# Side-chain swaps in a nanobody against a Streptomyces cyclophilin-like fold protein

The target is a cyclophilin-like fold protein from Streptomyces, possibly one domain of a longer chain. Its site spans strands and adjoining loops, where methionine, aromatic residues and prolines lie beside acidic side chains.

Target sequence: MKVALRVGDTTTQATLTDNATARAFATTLPVTVEMSDMLERELYGALPEPLPVAEKNRQTDYQAGQLVYWPPGPGLAVYYKHAGPPVPAPGMVVLGTIDGGLDAFTGHDGTAKVTIDRTG

The binder is a 113-residue nanobody (VHH) with binding loops CDR1, CDR2 and CDR3.

Starting sequence: QVQLVESGGGLVQPGRSLRLSCAASGYNFNIYLMAWYRQAPGKQRELVASIFMGDITNYADSVKGRFTISRDNGKNTVYLQMNSLKPEDTAVYYCNVNGKKYWGQGTQVTVSS

Predicted starting complex, target first:
Amino acid sequence: MKVALRVGDTTTQATLTDNATARAFATTLPVTVEMSDMLERELYGALPEPLPVAEKNRQTDYQAGQLVYWPPGPGLAVYYKHAGPPVPAPGMVVLGTIDGGLDAFTGHDGTAKVTIDRTG
Amino acid sequence: QVQLVESGGGLVQPGRSLRLSCAASGYNFNIYLMAWYRQAPGKQRELVASIFMGDITNYADSVKGRFTISRDNGKNTVYLQMNSLKPEDTAVYYCNVNGKKYWGQGTQVTVSS
Repeated sequence: MKVALRVGDTTTQATLTDNATARAFATTLPVTVEMSDMLERELYGALPEPLPVAEKNRQTDYQAGQLVYWPPGPGLAVYYKHAGPPVPAPGMVVLGTIDGGLDAFTGHDGTAKVTIDRTG
Repeated sequence: QVQLVESGGGLVQPGRSLRLSCAASGYNFNIYLMAWYRQAPGKQRELVASIFMGDITNYADSVKGRFTISRDNGKNTVYLQMNSLKPEDTAVYYCNVNGKKYWGQGTQVTVSS
């Protein structure tokens, strides 16, 4: 399943992973998340409602370009860089991968609105 | 402009305690992560403790069990309770928000006989 991420004047696309959390996330779209840059590596913002999580799918590893769900927030993150301190256990659930254009998520000094919607 | 104001440092004997405070202002983003770093003379600034969302904490191995980070819930203030202080804890302590490159003047902690 493909989704579009709109940040300012730029739109990128992501491909969602086939897991229960990502499927539930898709049912909430469209969504706008007020994100803030953290650690010079990710944009993070709160979701209005928690998503279902299978604990076996939580992981501390990530790659630049991943869209992830952070259960304790509950929150959504876009990783644009792999840097800084490790993600604490038990970690997060990968929702998908951004197909390109990661520069759109860099350089935000204030809150950035990220709107996510299905492409088709 | 983002401003970070650290306080609570001082000169203390080994084994004593200090409580550091830091207030953030002038920011135009949501603060999810607050942290304390320290820098001793001739060394790089290093992470001491962090707190995410008010409850999820992380500590450098050298301070585990002695230091406690906490945050005013929903507020812009972070604290570091430092117990059982050792000479190697001597440094300028800086707070940080969201892991970004904003720094205040810091507060000096000196642990000496």

All structures and effects on binding described here are computed by a predictive model, and none is measured in a laboratory. Residues are numbered sequentially along each chain, without an antibody numbering scheme. Each design is made from and compared with the parent sequence, meaning the best one so far, and swaps always refer to the binder.

## p.Gly99Pro

What happens when proline replaces Gly99 in CDR3?

Prediction: The design scores far below the parent sequence and is dropped. Gly99 only grazes target Leu39 and Glu40, but with proline the binder cannot be confidently placed. Proline restricts the backbone, which may disturb the main-chain hydrogen bond between neighbouring binder Asn98 and target Leu39.

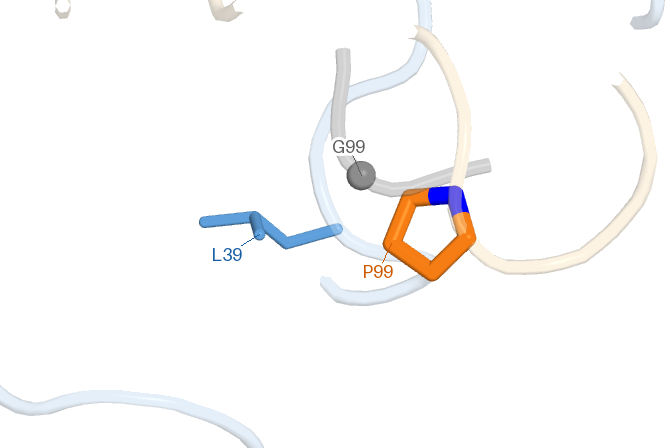
The p.Gly99Pro variant is laid onto the earlier pose near target Leu39, with the old residue gray, the new one orange and the target blue. Throughout, dashed lines are the polar contacts of just the one model drawn; the text counts only contacts that most of the models share.

## p.Tyr32Phe/p.Ile56Val/p.Lys100Arg

What comes of one conservative swap in each binding loop?

Prediction: This is a better predicted binder, and it becomes the parent sequence. Binder Phe32 keeps the tyrosine's contacts with target Met38 and Tyr44 while trading Ser36 for Gly45. Binder Val56 rests against target Pro72, as isoleucine does. At position 100, lysine's salt bridge to target Asp37 gives way to an arginine that lies against Asp37 and engages both the charge and the backbone of Asp109. No swap can be credited individually.

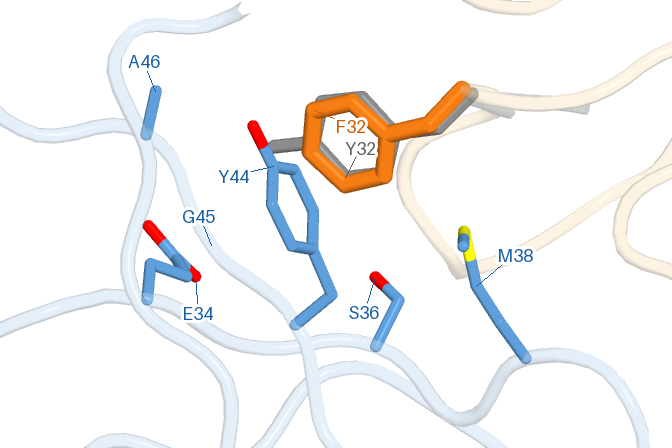
The p.Tyr32Phe swap is shown with target Ser36, Met38, Tyr44 and Gly45.

## p.Leu33Phe

How does an aromatic ring fare at CDR1 position 33?

Prediction: The swap is predicted to be helpful and is carried forward. Leucine touches target Leu39, whereas phenylalanine also reaches Met38 and Pro85, plausibly covering more of this nonpolar patch. Binder Asn30 gains a hydrogen bond to target Glu34, and binder Phe52 moves from target Tyr44 and Trp70 to Pro88.

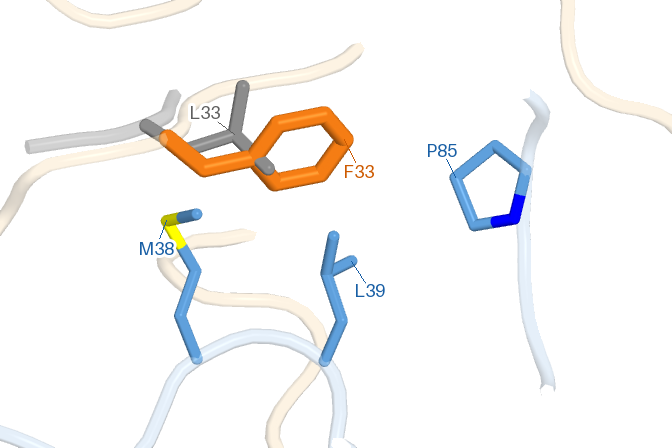
The p.Leu33Phe swap appears beside target Met38, Leu39 and Pro85.

## p.Asn28Asp/p.Phe29Leu/p.Phe52Tyr

What if CDR1 takes an acid and a leucine while CDR2 gains a hydroxyl?

Prediction: The design is a much poorer predicted binder and is discarded. Binder Asp28 lacks the asparagine's hydrogen bond to target Asp109, and Leu29 loses the ring's contact with target Gly110. Binder Tyr52 adds target Met38 and Trp70 to its Pro88 contact, but hydrogen bonds to target Glu34 and Asp37 disappear elsewhere. The blame cannot be assigned to one swap.

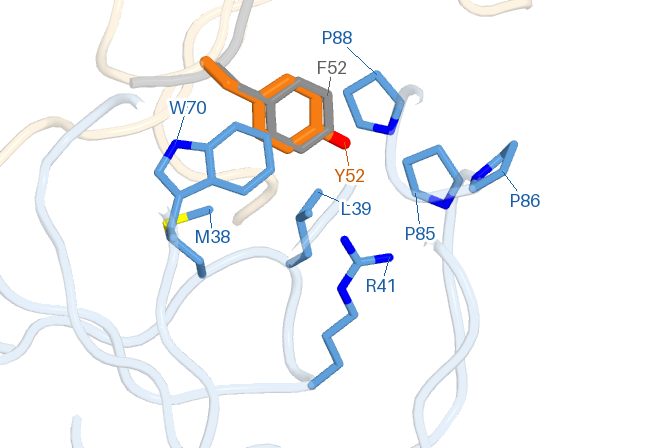
The p.Phe52Tyr swap is drawn among target Met38, Arg41, Trp70 and Pro88.

## p.Phe29Gly

What does removing the side chain at CDR1 position 29 do?

Prediction: It is predicted to be harmful, so Phe29 stays. The ring lies against target Gly110, while glycine merely brushes Ser36 and Thr111. Binder Arg100 gains a salt bridge to target Asp37, but binder Asn30, Phe33 and Asn98 each lose a contact. Lost packing and a looser loop may both contribute.

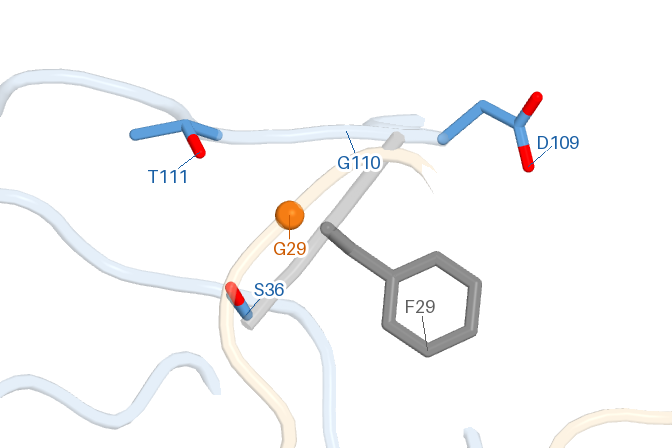
The p.Phe29Gly swap is shown near target Ser36, Gly110 and Thr111.

## p.Met53Pro

What happens when proline replaces Met53 in CDR2?

Prediction: The design scores above the parent sequence and takes its place. Methionine contacts target Tyr44 and forms a backbone hydrogen bond to Trp70. Proline preserves both and adds packing against target Met38 and Trp70, although binder Asn30 loses its bond to target Glu34. The compact ring probably fits this hydrophobic surface and may steady the loop.

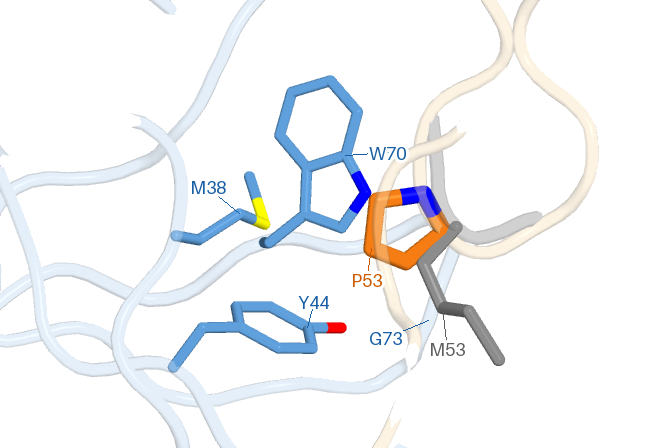
The p.Met53Pro swap appears with target Met38, Tyr44 and Trp70.

## p.Phe32Trp

How does a larger ring fare at CDR1 position 32?

Prediction: The swap is predicted to be harmless, with no clear gain, and is not kept. Phenylalanine touches target Ser36, Tyr44 and Gly45. Tryptophan gives up Ser36, adds Met38 and Ala46, and hydrogen-bonds to the Tyr44 backbone, while binder Asn98 loses touch with target Met38. The added contacts bring no evident advantage.

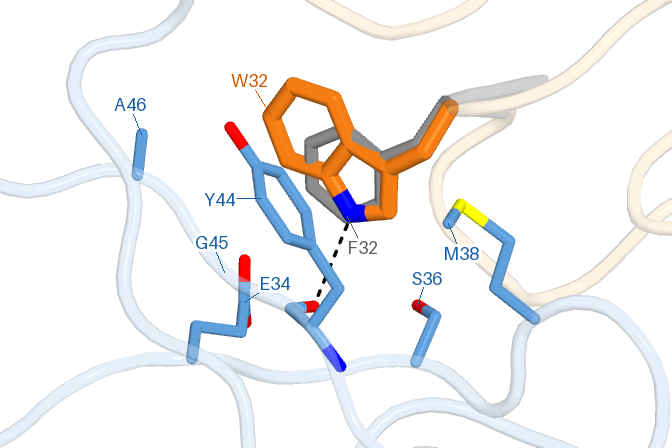
The p.Phe32Trp swap is drawn beside target Met38, Tyr44, Gly45 and Ala46.

## p.Phe52Asp

What follows from placing an acid at CDR2 position 52?

Prediction: The design scores far below the parent sequence and is rejected. Binder Phe52 nestles against target Met38 and Pro88, whereas the aspartate variant has no reliable modelled arrangement. A short, charged side chain is probably costly to bury against these nonpolar residues.

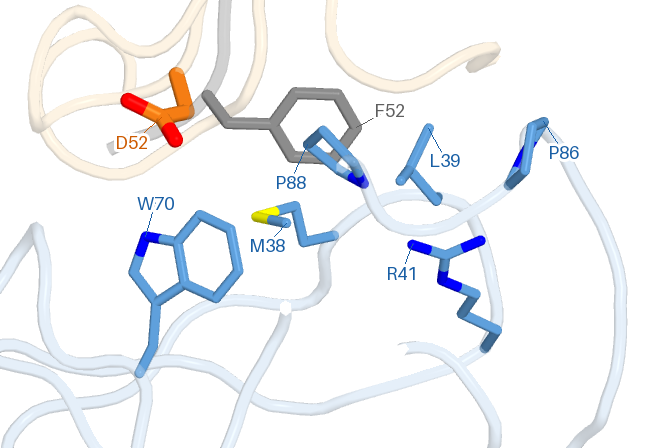
The p.Phe52Asp variant is overlaid on the earlier pose near target Met38, Trp70 and Pro88.

## p.Arg100Trp

What if tryptophan replaces the arginine in CDR3?

Prediction: This is a poorer predicted binder, so Arg100 remains. Arginine hydrogen-bonds to the backbones of target Asp37 and Asp109 and forms a salt bridge with Asp109. Tryptophan only leans on Asp109, and binder Asn98 loses contact with target Met38. A bulky aromatic group may be ill suited to this acidic patch.

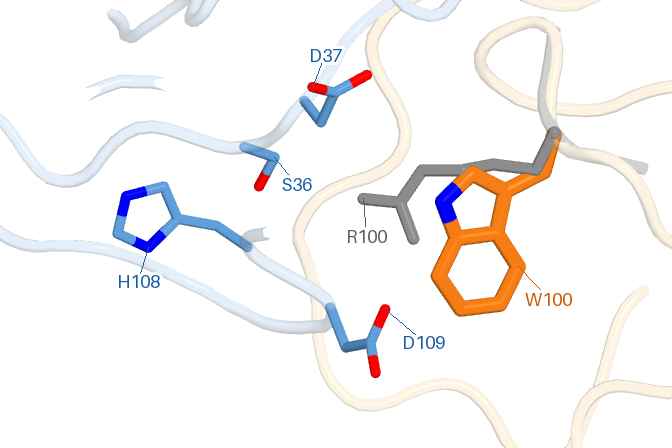
The p.Arg100Trp swap is shown with target Asp37, His108 and Asp109.

## p.Phe32Leu

How does leucine compare with phenylalanine at CDR1 position 32?

Prediction: The design scores about level with the parent sequence, which is retained. Leucine keeps target Ser36 and Tyr44 and exchanges Gly45 for Met38. Binder Pro53 and Asn98 lose some packing, while Asn30 regains its bond to target Glu34. Position 32 apparently accepts hydrophobic side chains with or without a ring.

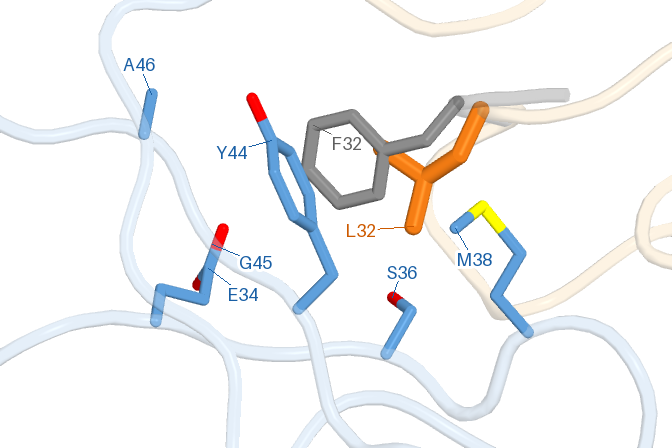
The p.Phe32Leu swap appears near target Ser36, Met38, Tyr44 and Gly45.

## p.Phe29Ala/p.Asn30Tyr/p.Phe32Asp

What comes of putting alanine, tyrosine and aspartate into CDR1 together?

Prediction: The combination is predicted to be harmful and is set aside. Binder Ala29 still meets target Gly110. Binder Tyr30 keeps the backbone bond to target Ser36 and adds contacts with Glu34 and Thr111. Binder Asp32 retains only target Tyr44, and Arg100 shifts its hydrogen bonding from the backbones of target Asp37 and Asp109 to that of His108. Charge at position 32 is a plausible cause, but it is not tested alone.

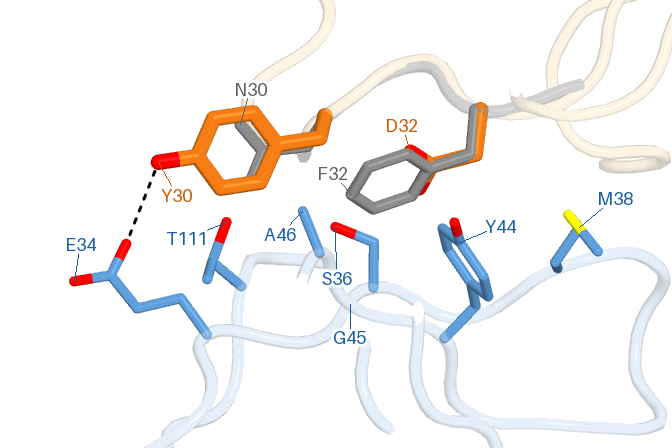
The p.Asn30Tyr/p.Phe32Asp swaps are drawn with target Glu34, Ser36, Tyr44 and Thr111.

## p.Asn28Arg/p.Phe29Val/p.Phe52Glu

What if arginine and valine enter CDR1 while glutamate enters CDR2?

Prediction: The design is a far poorer predicted binder and is dropped. In the parent sequence, Asn28 skims the target's Asp109 to Thr111 loop, Phe29 meets target Gly110, and Phe52 meets target Met38 and Pro88. The variant cannot be positioned with confidence. This echoes p.Phe52Asp, although the CDR1 swaps may also contribute.

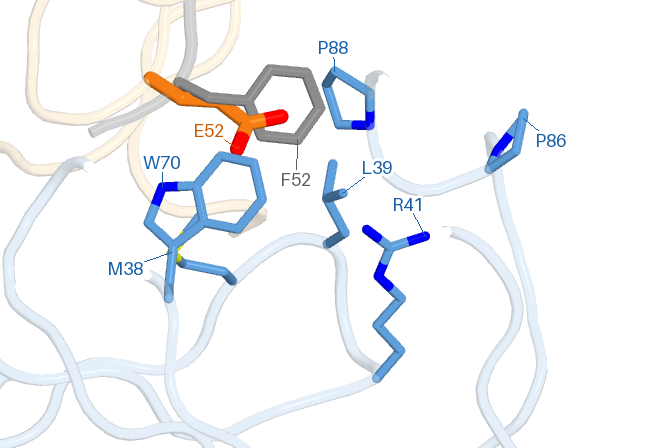
The p.Phe52Glu swap is shown among target Met38, Arg41, Trp70 and Pro88.

## p.Asn28Lys

What does a positive charge at CDR1 position 28 do by itself?

Prediction: It is predicted to be harmless, and the parent sequence is unchanged. Asparagine and lysine both make only glancing contact around target Gly110 and Thr111, and binder Asn30 recovers its bond to target Glu34. Position 28 seems peripheral to the interface.

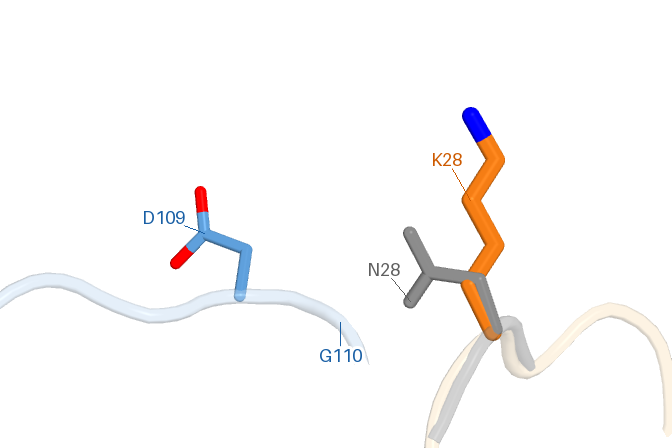
The p.Asn28Lys swap appears beside target Asp109 and Gly110.

## p.Phe33Met

How does a flexible methionine fare at CDR1 position 33?

Prediction: The design is a comparable predicted binder, and Phe33 stays. Methionine holds on to target Met38 and Leu39 but misses Pro85, while binder Pro53 loses contact with target Met38. Reaching Pro85 from position 33 therefore looks dispensable.

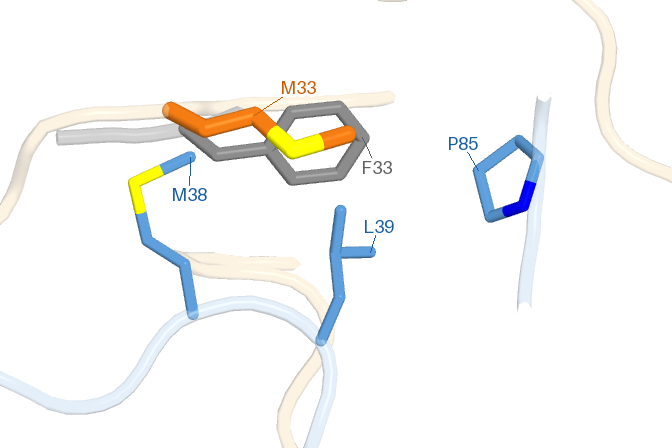
The p.Phe33Met swap is drawn with target Met38, Leu39 and Pro85.

## p.Arg100Thr

What happens with a small polar residue at CDR3 position 100?

Prediction: The design scores about the same as the parent sequence and is not adopted. Threonine gives up arginine's bonds to target Asp37 and Asp109 and finds no lasting partner. The contacts do not explain this tolerance, which suggests that tryptophan's penalty comes from something other than the missing salt bridge.

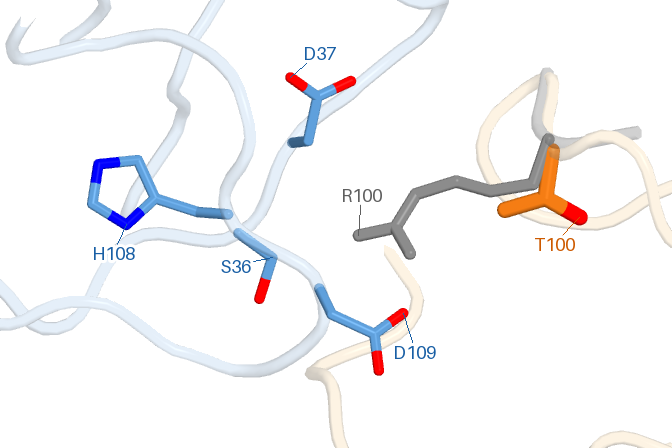
The p.Arg100Thr swap is shown near target Asp37, His108 and Asp109.

## p.Arg100Lys

What if CDR3 position 100 returns to its original lysine?

Prediction: The reversal is predicted to be harmless, though arginine is kept. Lysine sits loosely by target Asp37, His108 and Asp109, without arginine's bonds, and binder Asn98 loses its contact with target Met38. In this background, arginine has no clear edge over lysine.

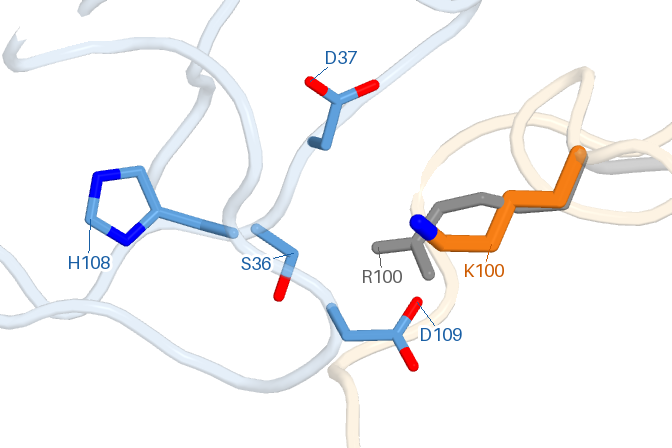
The p.Arg100Lys swap appears with target Asp37, His108 and Asp109.

## p.Phe33Tyr

What does adding a hydroxyl to the ring at CDR1 position 33 do?

Prediction: The design scores roughly level with the parent sequence, which stands. Tyrosine loses target Pro85 but keeps Met38 and Leu39. Phenylalanine, methionine and tyrosine all reach Met38, unlike the original leucine, so that contact may be the useful one.

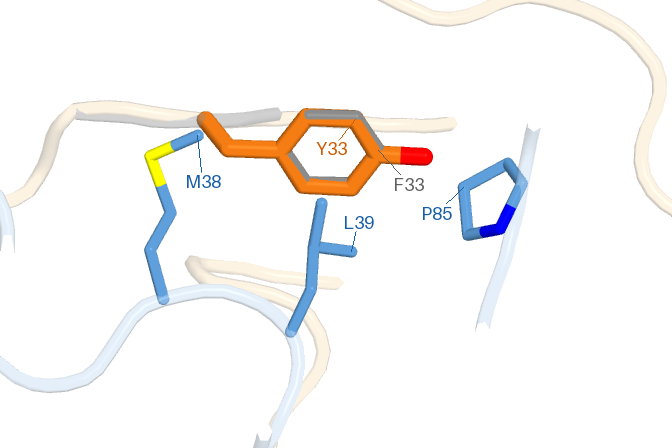
The p.Phe33Tyr swap is drawn beside target Met38, Leu39 and Pro85.

## p.Asn30Tyr

How does tyrosine fare on its own at CDR1 position 30?

Prediction: The swap is predicted to be harmless and is not carried forward. The backbone hydrogen bond to target Ser36 persists, and the ring adds contact with Thr111. A main-chain bond can survive a change of side chain, which may explain the tolerance. The penalty of p.Phe29Ala/p.Asn30Tyr/p.Phe32Asp thus more likely involves position 29 or 32.

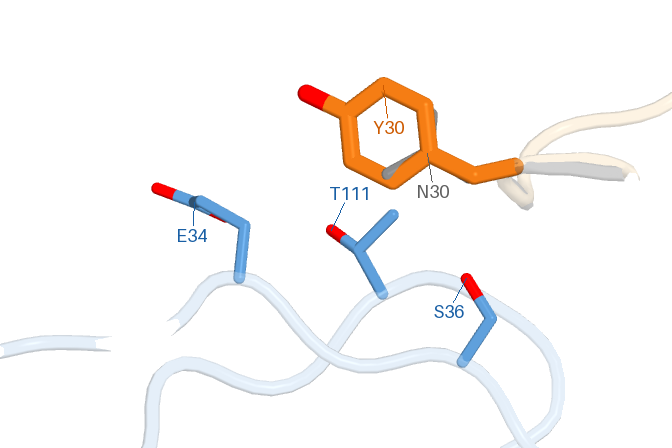
The p.Asn30Tyr swap is shown with target Glu34, Ser36 and Thr111.

## Which design is best overall?

The best design carries p.Tyr32Phe/p.Leu33Phe/p.Met53Pro/p.Ile56Val/p.Lys100Arg. It is a far better predicted binder than the starting nanobody, and its interface is modelled with confidence.

Final sequence: QVQLVESGGGLVQPGRSLRLSCAASGYNFNIFFMAWYRQAPGKQRELVASIFPGDVTNYADSVKGRFTISRDNGKNTVYLQMNSLKPEDTAVYYCNVNGRKYWGQGTQVTVSS

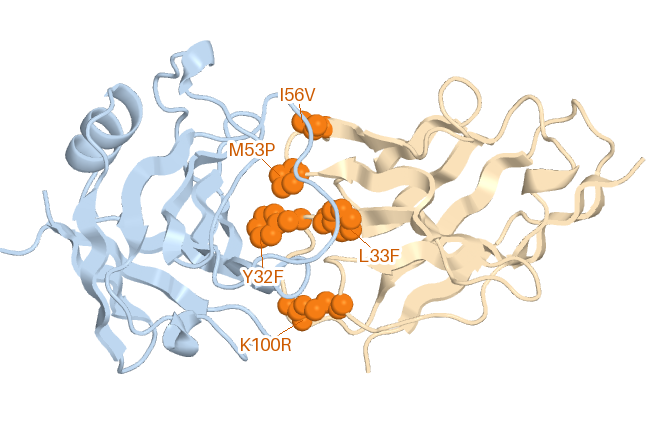
The whole final complex shows the target in pale blue and the binder in pale orange, with side chains that differ from the start as orange spheres.

## What does this target want from a binder?

The predictions favor hydrophobic cover over target Met38, Leu39, Tyr44, Trp70 and the nearby prolines. Binder Phe32, Phe33, Phe52, Pro53 and Val56 supply it. Position 32 also accepts leucine or tryptophan, position 33 accepts methionine or tyrosine, and position 53 prefers proline to methionine.

Around this core, they favor keeping binder Phe29 against target Gly110, along with the backbone hydrogen bonds from binder positions 30 and 98 to target Ser36 and Leu39. Binder Arg100 and Tyr102 meet target Asp109, and binder Lys101 pairs with target Glu40, although lysine or threonine serves about as well at position 100.

The predictions argue against an acid at position 52, proline at 99, glycine at 29 and tryptophan at 100. Aspartate at 32 is also suspect, though it appears only alongside other swaps.